# Mutating a nanobody against a ribonuclease P protein

The target was the ribonuclease P protein component from Candidatus Coproplasma: MRYTRLKKNTDFQKLFKRGKRVFSPHITLLYAPSRTQIMGIALSKKHGKAVRRNRIKRVIRAAYDNTVVNLGCCYSVVVMPKADVEITYGMMERELLSCFKRMNAASQKSPD

The starting binder was a nanobody (VHH): EVQLVESGGGLVQAGGSLRLSCVASGIDVDDDLLAWYRQPPGNERDWVATIYHDIIAYADSVKGRFTVSRDNAKNTLYLQMNSLEPEDTATYYCWDFGNPIWGQGTLVTVSS

The predicted pose of the binder on its target:
Amino acid sequence: MRYTRLKKNTDFQKLFKRGKRVFSPHITLLYAPSRTQIMGIALSKKHGKAVRRNRIKRVIRAAYDNTVVNLGCCYSVVVMPKADVEITYGMMERELLSCFKRMNAASQKSPD
Amino acid sequence: EVQLVESGGGLVQAGGSLRLSCVASGIDVDDDLLAWYRQPPGNERDWVATIYHDIIAYADSVKGRFTVSRDNAKNTLYLQMNSLEPEDTATYYCWDFGNPIWGQGTLVTVSS
């Protein structure tokens, strides 16, 4: 995989203390700079039963693995999908690429 | 529908303790990515602590003094605040990263 799963306390601290958000129609990404590509998925019972949640996770992981090469910098990311919508691979691929374009543009601006 | 209702704030002397409560509906406090934030008077919201499954992370300014816990039966998130300082004076909010809507919060005032 081209990323690792979010597990370390230090990565959580960076995300929640200084993380930024980028929005798309069906997902929100919380992200912060990192030494490596790291991704976690925030799901709960509001997203459905266990089988549905596992399907959503598999779809997002596959789309993330296929698109993460398009990030210009390494980030730690939490993917937060909306409830009550059907999450498909094509949707996730398109929305992740759109989010990454905006994240790349924001990181190329003068650092302050 | 997600609702988070904070309570337990009040006036307390420096060195004192308070326990804040966040009663949740529409989410599951043992399964969701949840946090405590605070907004000091005239300032932006600051991250305090996050709980995600078995992982709990704290801002450096509160580490060792504040403890996050939950009661799954009551679907309630807690913030135990000990050794309070005047700099802890703020409106405290609980937060669901999957539903980015702020509630009214609960005011904590620490007098010297």

The site combined a helical face of the target (N9, F12, Q13, F16, K17), a stretch of strands and loops (including R21, F23, T28, L30, A42, V78 and M80), and a basic segment following S44 (K45, K46, H47). In the starting complex, nanobody residues L33, W47, T50 and F97 surrounded target F16, while Y52 and I55 lay against target F12. Nanobody D28, D31, D32 and D96 met the target between S44 and K46.

All structures and binding changes described here were computational predictions, not experimental observations. Each variant was made from, and compared with, the template, meaning the best design up to that point. Mutations always refer to the nanobody, whose residues are numbered sequentially rather than by an antibody scheme.

## 1. G26W/D32K

The G26W/D32K variant scored below the template. Both positions lay in CDR1, where G26 had grazed target K46 and D32 had hydrogen-bonded to target S44. The variant could not be placed reliably on the target, so its contacts were unknown. A lysine may have been unwelcome beside a segment that was already positive, but the bulky tryptophan could also have been responsible.

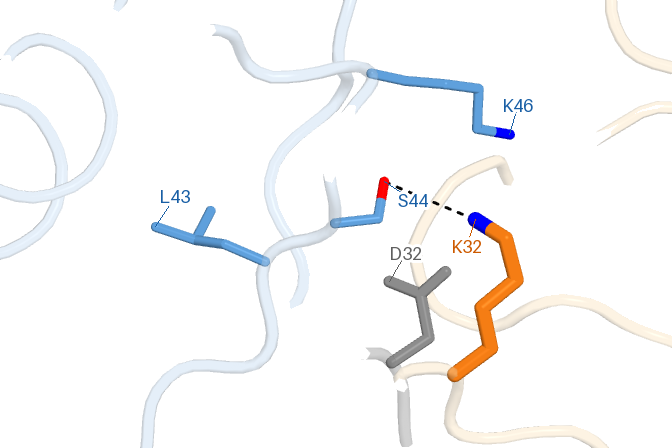
D32K is shown near target L43, S44 and K46, with the old side chain in gray, the new one in orange and target residues in blue. Here and below, any dashes link polar atoms that lie close in one sampled model; only those that persist from model to model count as bonds in the text.

## 2. T50F

On its own, T50F was predicted to weaken binding. The small CDR2 threonine had rested against target F16, and with phenylalanine in its place no dependable binding mode emerged. Aromatic rings often pair well, but only when there is room, and the nanobody side chains already gathered around target F16 probably left too little.

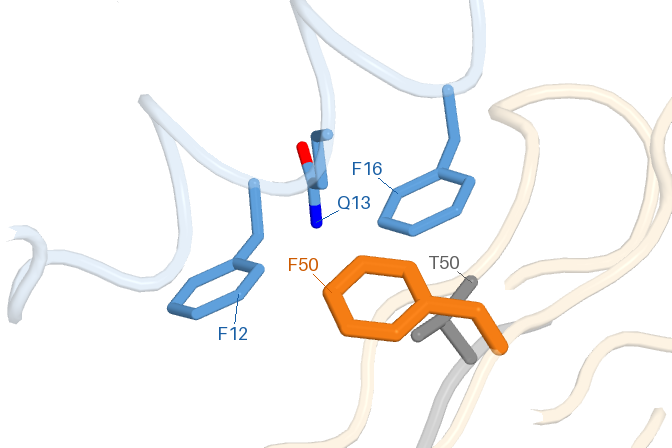
T50F is shown with target F12, Q13 and F16.

## 3. D28Y/D32Q

D28Y/D32Q was inferior by the score. In the template, D28 lay against target K45 and D32 formed a hydrogen bond with target S44, whereas the variant's position on the target was uncertain. Glutamine can still form hydrogen bonds, but the pair of mutations removed two negative charges from CDR1, plausibly reducing its attraction to the basic segment.

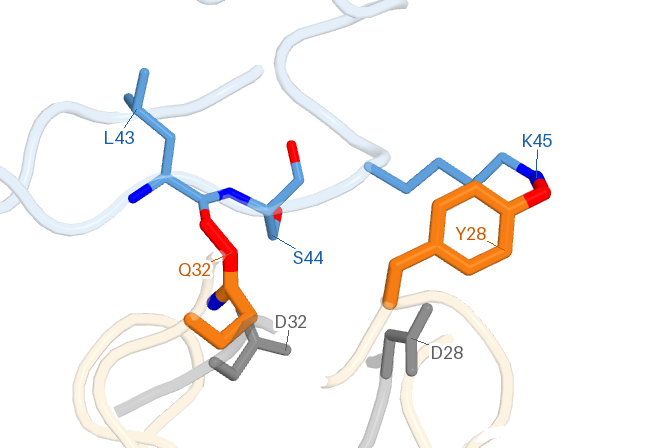
D28Y and D32Q are shown beside target L43, S44 and K45.

## 4. L33V/T50Y

Combining L33V with T50Y was expected to hurt binding. L33 in CDR1 had touched target F16 and A42, and T50 had also met target F16. The modelled complex was too uncertain to supply new contacts. Tyrosine may have crowded position 50, as phenylalanine seemed to, although the simultaneous shortening of residue 33 prevented a clear assignment.

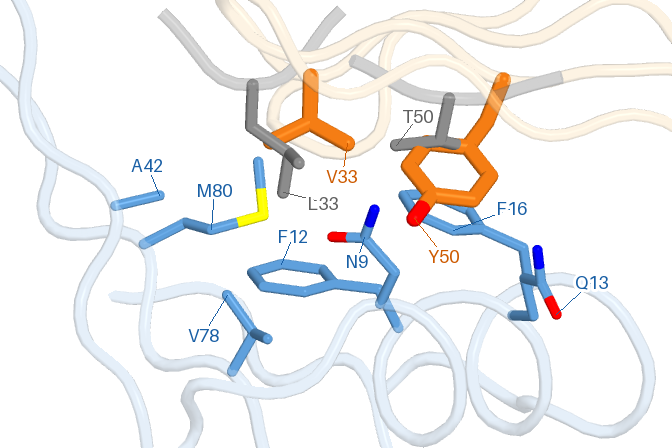
L33V and T50Y are shown among target N9, F12, Q13, F16, A42, V78 and M80.

## 5. D31E/I56P

The D31E/I56P variant was predicted to bind more weakly than the template. D31 had sat against target S44, while I56 in CDR2 only brushed target N9. No trustworthy arrangement was found for the variant. Glutamate preserved the charge but extended the side chain, and proline restricted the backbone and removed an amide hydrogen, so either could have disturbed its loop.

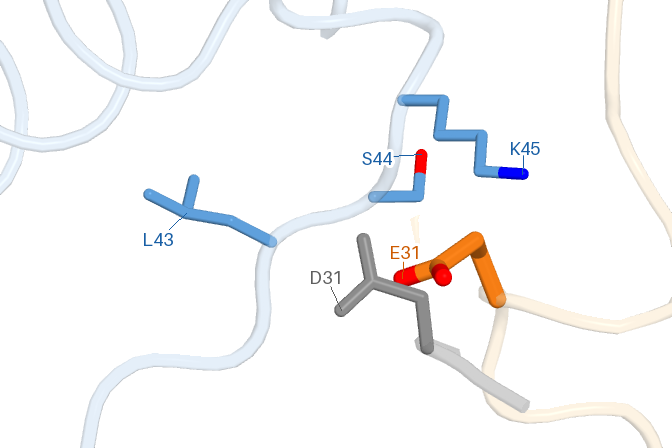
D31E is shown near target L43, S44 and K45.

## 6. L33V

Tested alone, L33V scored below the template. The leucine had reached target F16 and A42, and the valine variant had no well-defined placement. This showed that L33V was unfavorable without any help from T50Y. Valine is also hydrophobic but has one carbon fewer, and it probably fell short of filling the space against the target.

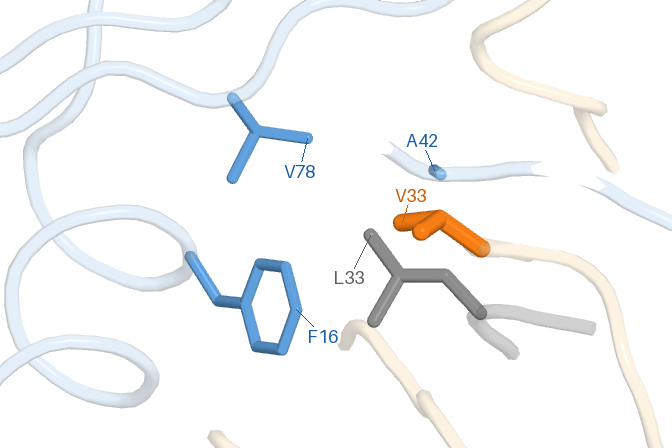
L33V is shown facing target F16, A42 and V78.

## 7. D31H/A57N

D31H together with A57N was inferior to the template by the score. D31 had contacted target S44, and A57 in CDR2 had lain just within reach of target N9, F12 and Q13. The variant's binding mode remained unresolved. Loss of an acid near the target's lysines and a larger polar group beside its helix were both possible causes.

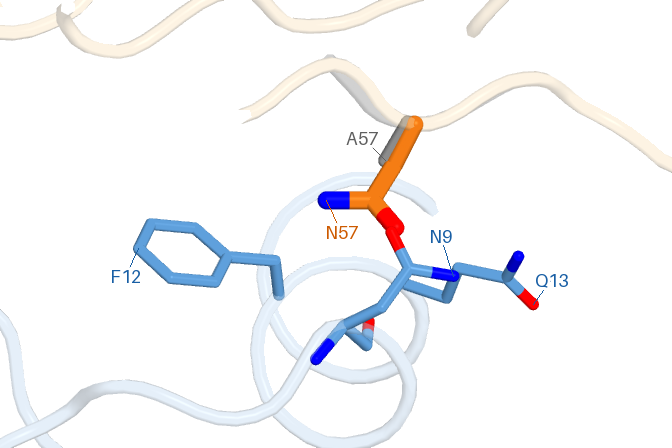
A57N is shown near target N9, F12 and Q13, with the variant superimposed on the template's pose.

## 8. D31L/L33F

The prediction for D31L/L33F was weaker binding. The original residues had met target S44 (D31) and target F16 and A42 (L33), but the variant did not settle convincingly on the site. Leucine brought a nonpolar group to a polar edge, and phenylalanine may have overfilled position 33. The starting design remained the template.

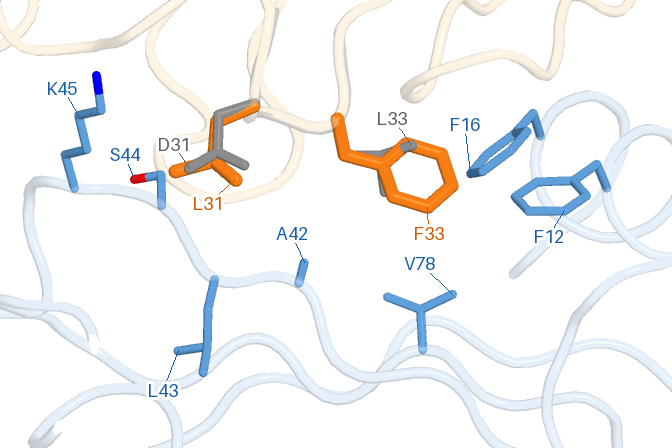
D31L and L33F are shown with target F12, F16, A42, L43, S44, K45 and V78, with the variant overlaid on the template's pose.

## 9. D54S/P100R

D54S/P100R scored far above the starting design and became the template. Position 54 in CDR2 had no consistent contact with the target as either residue. P100 in CDR3 had none either, but R100 lay against target F23 and hydrogen-bonded to target T28 and to the backbone of target S24 and I27. Arginine suits such a surface because its long side chain ends in a flat group rich in hydrogen-bond donors.

Elsewhere, D31 gained contact with target K45, L33 with target M80 and I55 with target N9. The hydrogen bond from D32 to target S44 and the salt bridge from D96 to target K46 were lost. The new contacts pointed to R100 as the likelier source of the gain, although the two mutations were not tested separately.

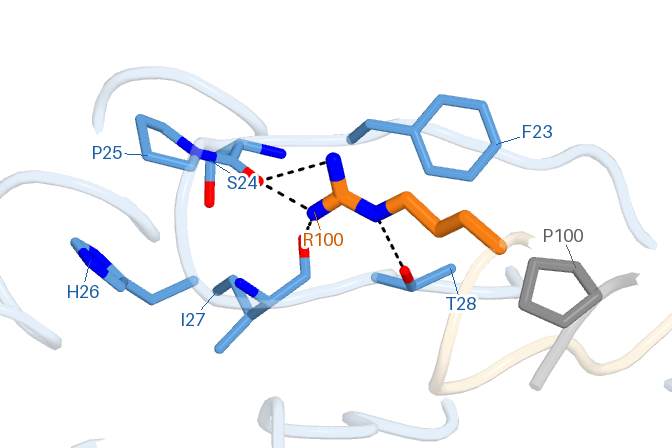
P100R is shown beside target F23, S24, P25, H26, I27 and T28.

## 10. Y58D/N99D

Y58D/N99D was predicted to bind much more weakly. Residue 58 in CDR2 only skimmed target K17 before and after. N99 in CDR3 had made no stable contact, whereas D99 formed a salt bridge with target K46, and D32 recovered its hydrogen bond to target S44. However, W95 lost its packing against target R21 and F23, and F97 lost target L30. One reading was that CDR3 had shifted toward the lysine at the expense of more valuable contacts on the strands, though Y58D may have contributed.

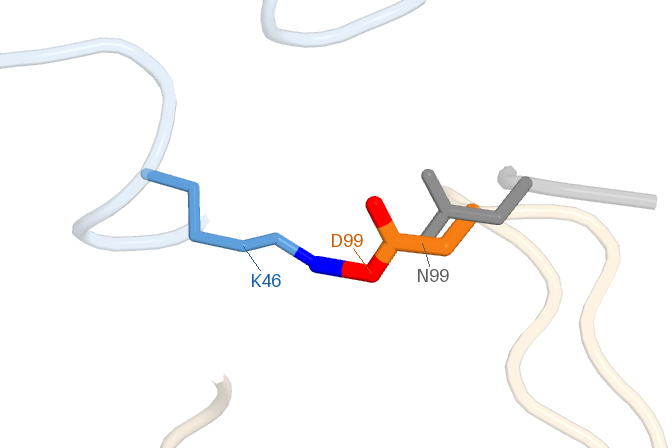
N99D is shown with target K46.

## 11. L33I/Y58Q

The L33I/Y58Q variant was superior by the score and was adopted as the template. L33 had contacted target F16 and M80. I33 kept both and added target A42, which Y52 ceased to touch. Q58, like the tyrosine, made only glancing contact with target K17. Isoleucine retains the volume of leucine in a different shape, so it may have fitted a space for which valine was too small and phenylalanine perhaps too large. Its share of the gain could not be separated from that of Y58Q.

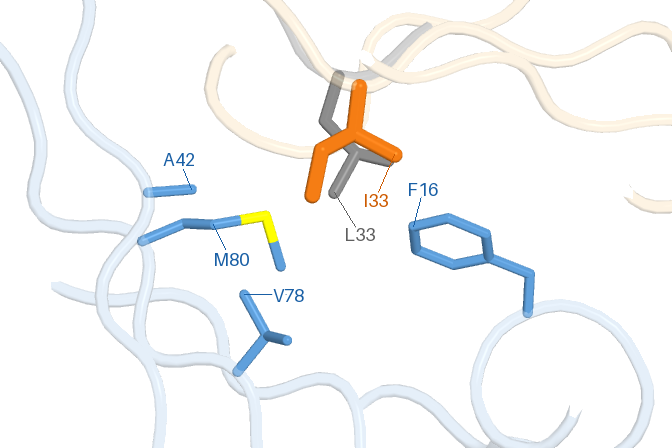
L33I is shown among target F16, A42, V78 and M80.

## 12. D31F/Y52F

D31F/Y52F was expected to hurt binding severely. D31 had packed against target S44 and K45 and hydrogen-bonded to the backbone of the latter, while Y52 in CDR2 had rested on target F12 and F16. No credible complex was obtained for the variant. A phenylalanine side chain could not replace the aspartate's charge or hydrogen bonding, which offered one explanation, but loss of the tyrosine hydroxyl might also have mattered.

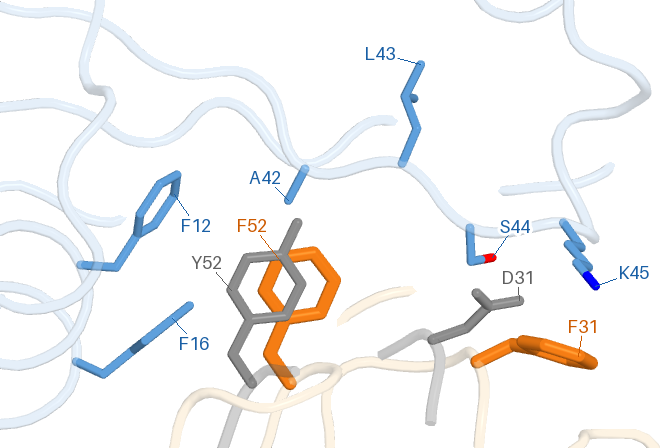
D31F and Y52F are shown with target F12, F16, A42, L43, S44 and K45.

## 13. D31I/F97I

With D31I/F97I, the design fell far below the template in score. I31 still touched target S44 and K45 but lacked the aspartate's hydrogen bond to the target backbone. In CDR3, F97 had spanned target R21, L30 and M80, whereas I97 reached only target M80. Both losses could have counted: a polar anchor disappeared, and a broad ring gave way to a side chain that covered less of the strands.

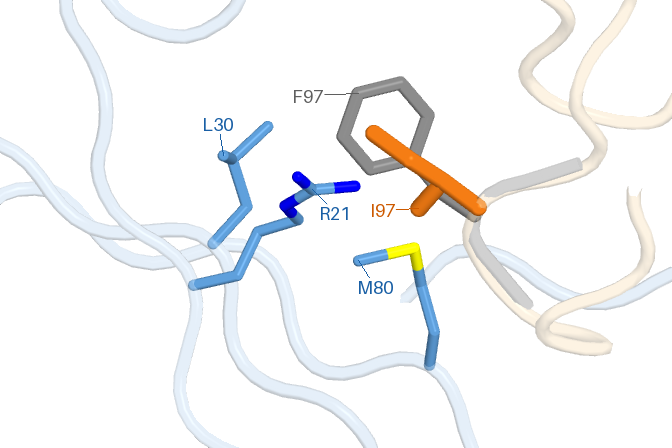
F97I is shown against target R21, L30 and M80.

## 14. G26E/A57S

G26E/A57S was predicted to bind more weakly. Residue 26 kept its backbone hydrogen bond to target K46, but the glutamate added no salt bridge. A57 had packed against target Q13 and F16. S57 stayed on target Q13 and hydrogen-bonded to its backbone, but no longer touched target F16. The new hydrogen bond may have been a poor exchange for nonpolar contact, or the flexibility of glycine at position 26 may have been missed.

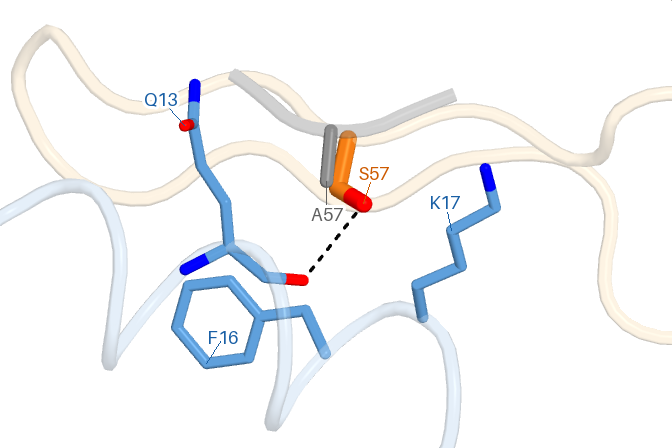
A57S is shown beside target Q13, F16 and K17.

## 15. S54D/Q58Y

S54D/Q58Y, which restored two starting residues in CDR2, was inferior by the score. Position 54 still had no lasting contact, and position 58 still only grazed target K17. The backbone hydrogen bond from G26 to target K46 disappeared, away from both mutations. Local contacts did not explain the result, but it suggested that at least one of S54 and Q58 was useful.

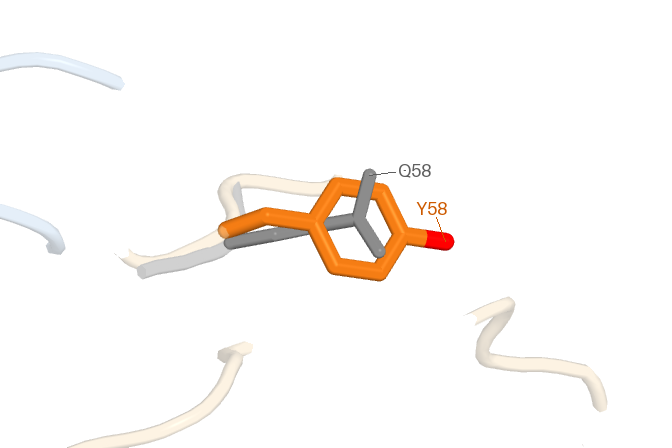
Q58Y is shown with no target residue near enough to be drawn.

## 16. G98R

The single mutation G98R was predicted to bind far more tightly, and this variant became the template. G98 in CDR3 had made only marginal contact with target T28 and M80. R98 packed against target L43, H47, M80, P81 and K82 and hydrogen-bonded to the backbone of target A42 and P81. The gain came despite loss of the G26 hydrogen bond to target K46. The arginine apparently filled space that glycine had left empty, and its packing and bonds to backbone oxygens seemed to outweigh any repulsion from this basic target.

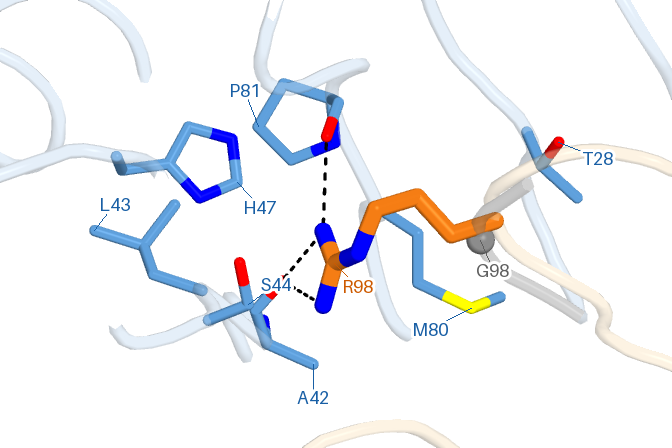
G98R is shown among target T28, A42, L43, S44, H47, M80 and P81.

## 17. Y52A/F97H

Y52A/F97H scored far below the template. Y52 had covered target F12, F16 and A42. F97 had lain across target R21, L30 and M80, with its backbone hydrogen-bonded to target T28. The variant could not be positioned with confidence. Alanine removed the ring from the helical face, and histidine put a smaller, more polar ring on the strands, so both hydrophobic patches were probably compromised.

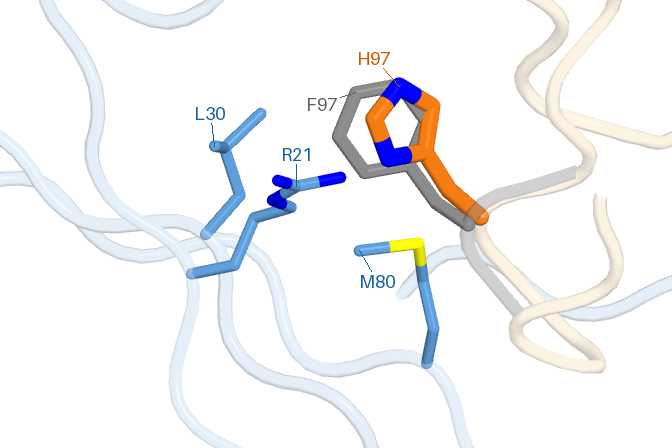
F97H is shown near target R21, L30 and M80, with the variant superimposed on the template's pose.

## The best design and the target's preferences

The best design was variant 16, which carried L33I/D54S/Y58Q/G98R/P100R and scored far above the start: EVQLVESGGGLVQAGGSLRLSCVASGIDVDDDILAWYRQPPGNERDWVATIYHSIIAQADSVKGRFTVSRDNAKNTLYLQMNSLEPEDTATYYCWDFRNRIWGQGTLVTVSS

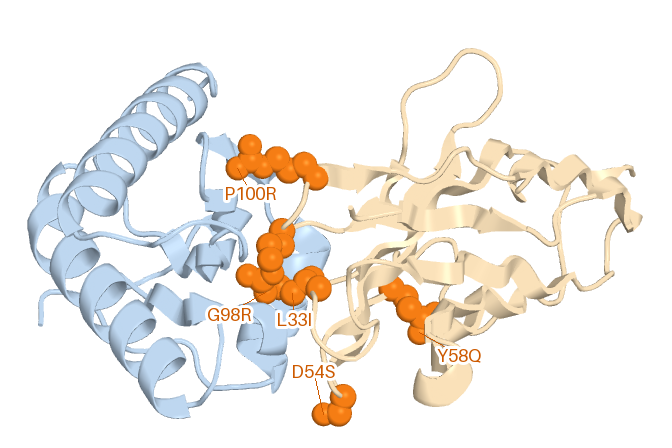
The final complex is shown with the target in pale blue, the nanobody in pale orange and the side chains that differ from the start as orange spheres.

In this confidently modelled interface, the predictions favored close hydrophobic packing around target F12 and F16. The nanobody supplied a mid-sized aliphatic residue at 33, preferably isoleucine, small residues at 50 and 57, and the larger W47, Y52 and I55. On the target's strands, aromatic W95 covered R21 and F23, and aromatic F97 covered R21, L30 and M80.

The predictions also favored arginine at CDR3 positions 98 and 100, where it could pack and hydrogen-bond to the target backbone, even though R100 lay near the like charge of target K82. The evidence was most direct for R98. Acids suited the edges: nanobody D28 and D30 formed salt bridges with target K45, D31 bonded to its backbone, and D60 paired with target K17. S54 and Q58 were preferred as a pair, for reasons that remained unclear.

The clearest changes to avoid were valine at 33 and an aromatic ring at 50. Replacing D31, Y52 or F97 also scored poorly every time, though always alongside another mutation. A new salt bridge or hydrogen bond did not improve the prediction in variants that also gave up packing on the strands or on target F16.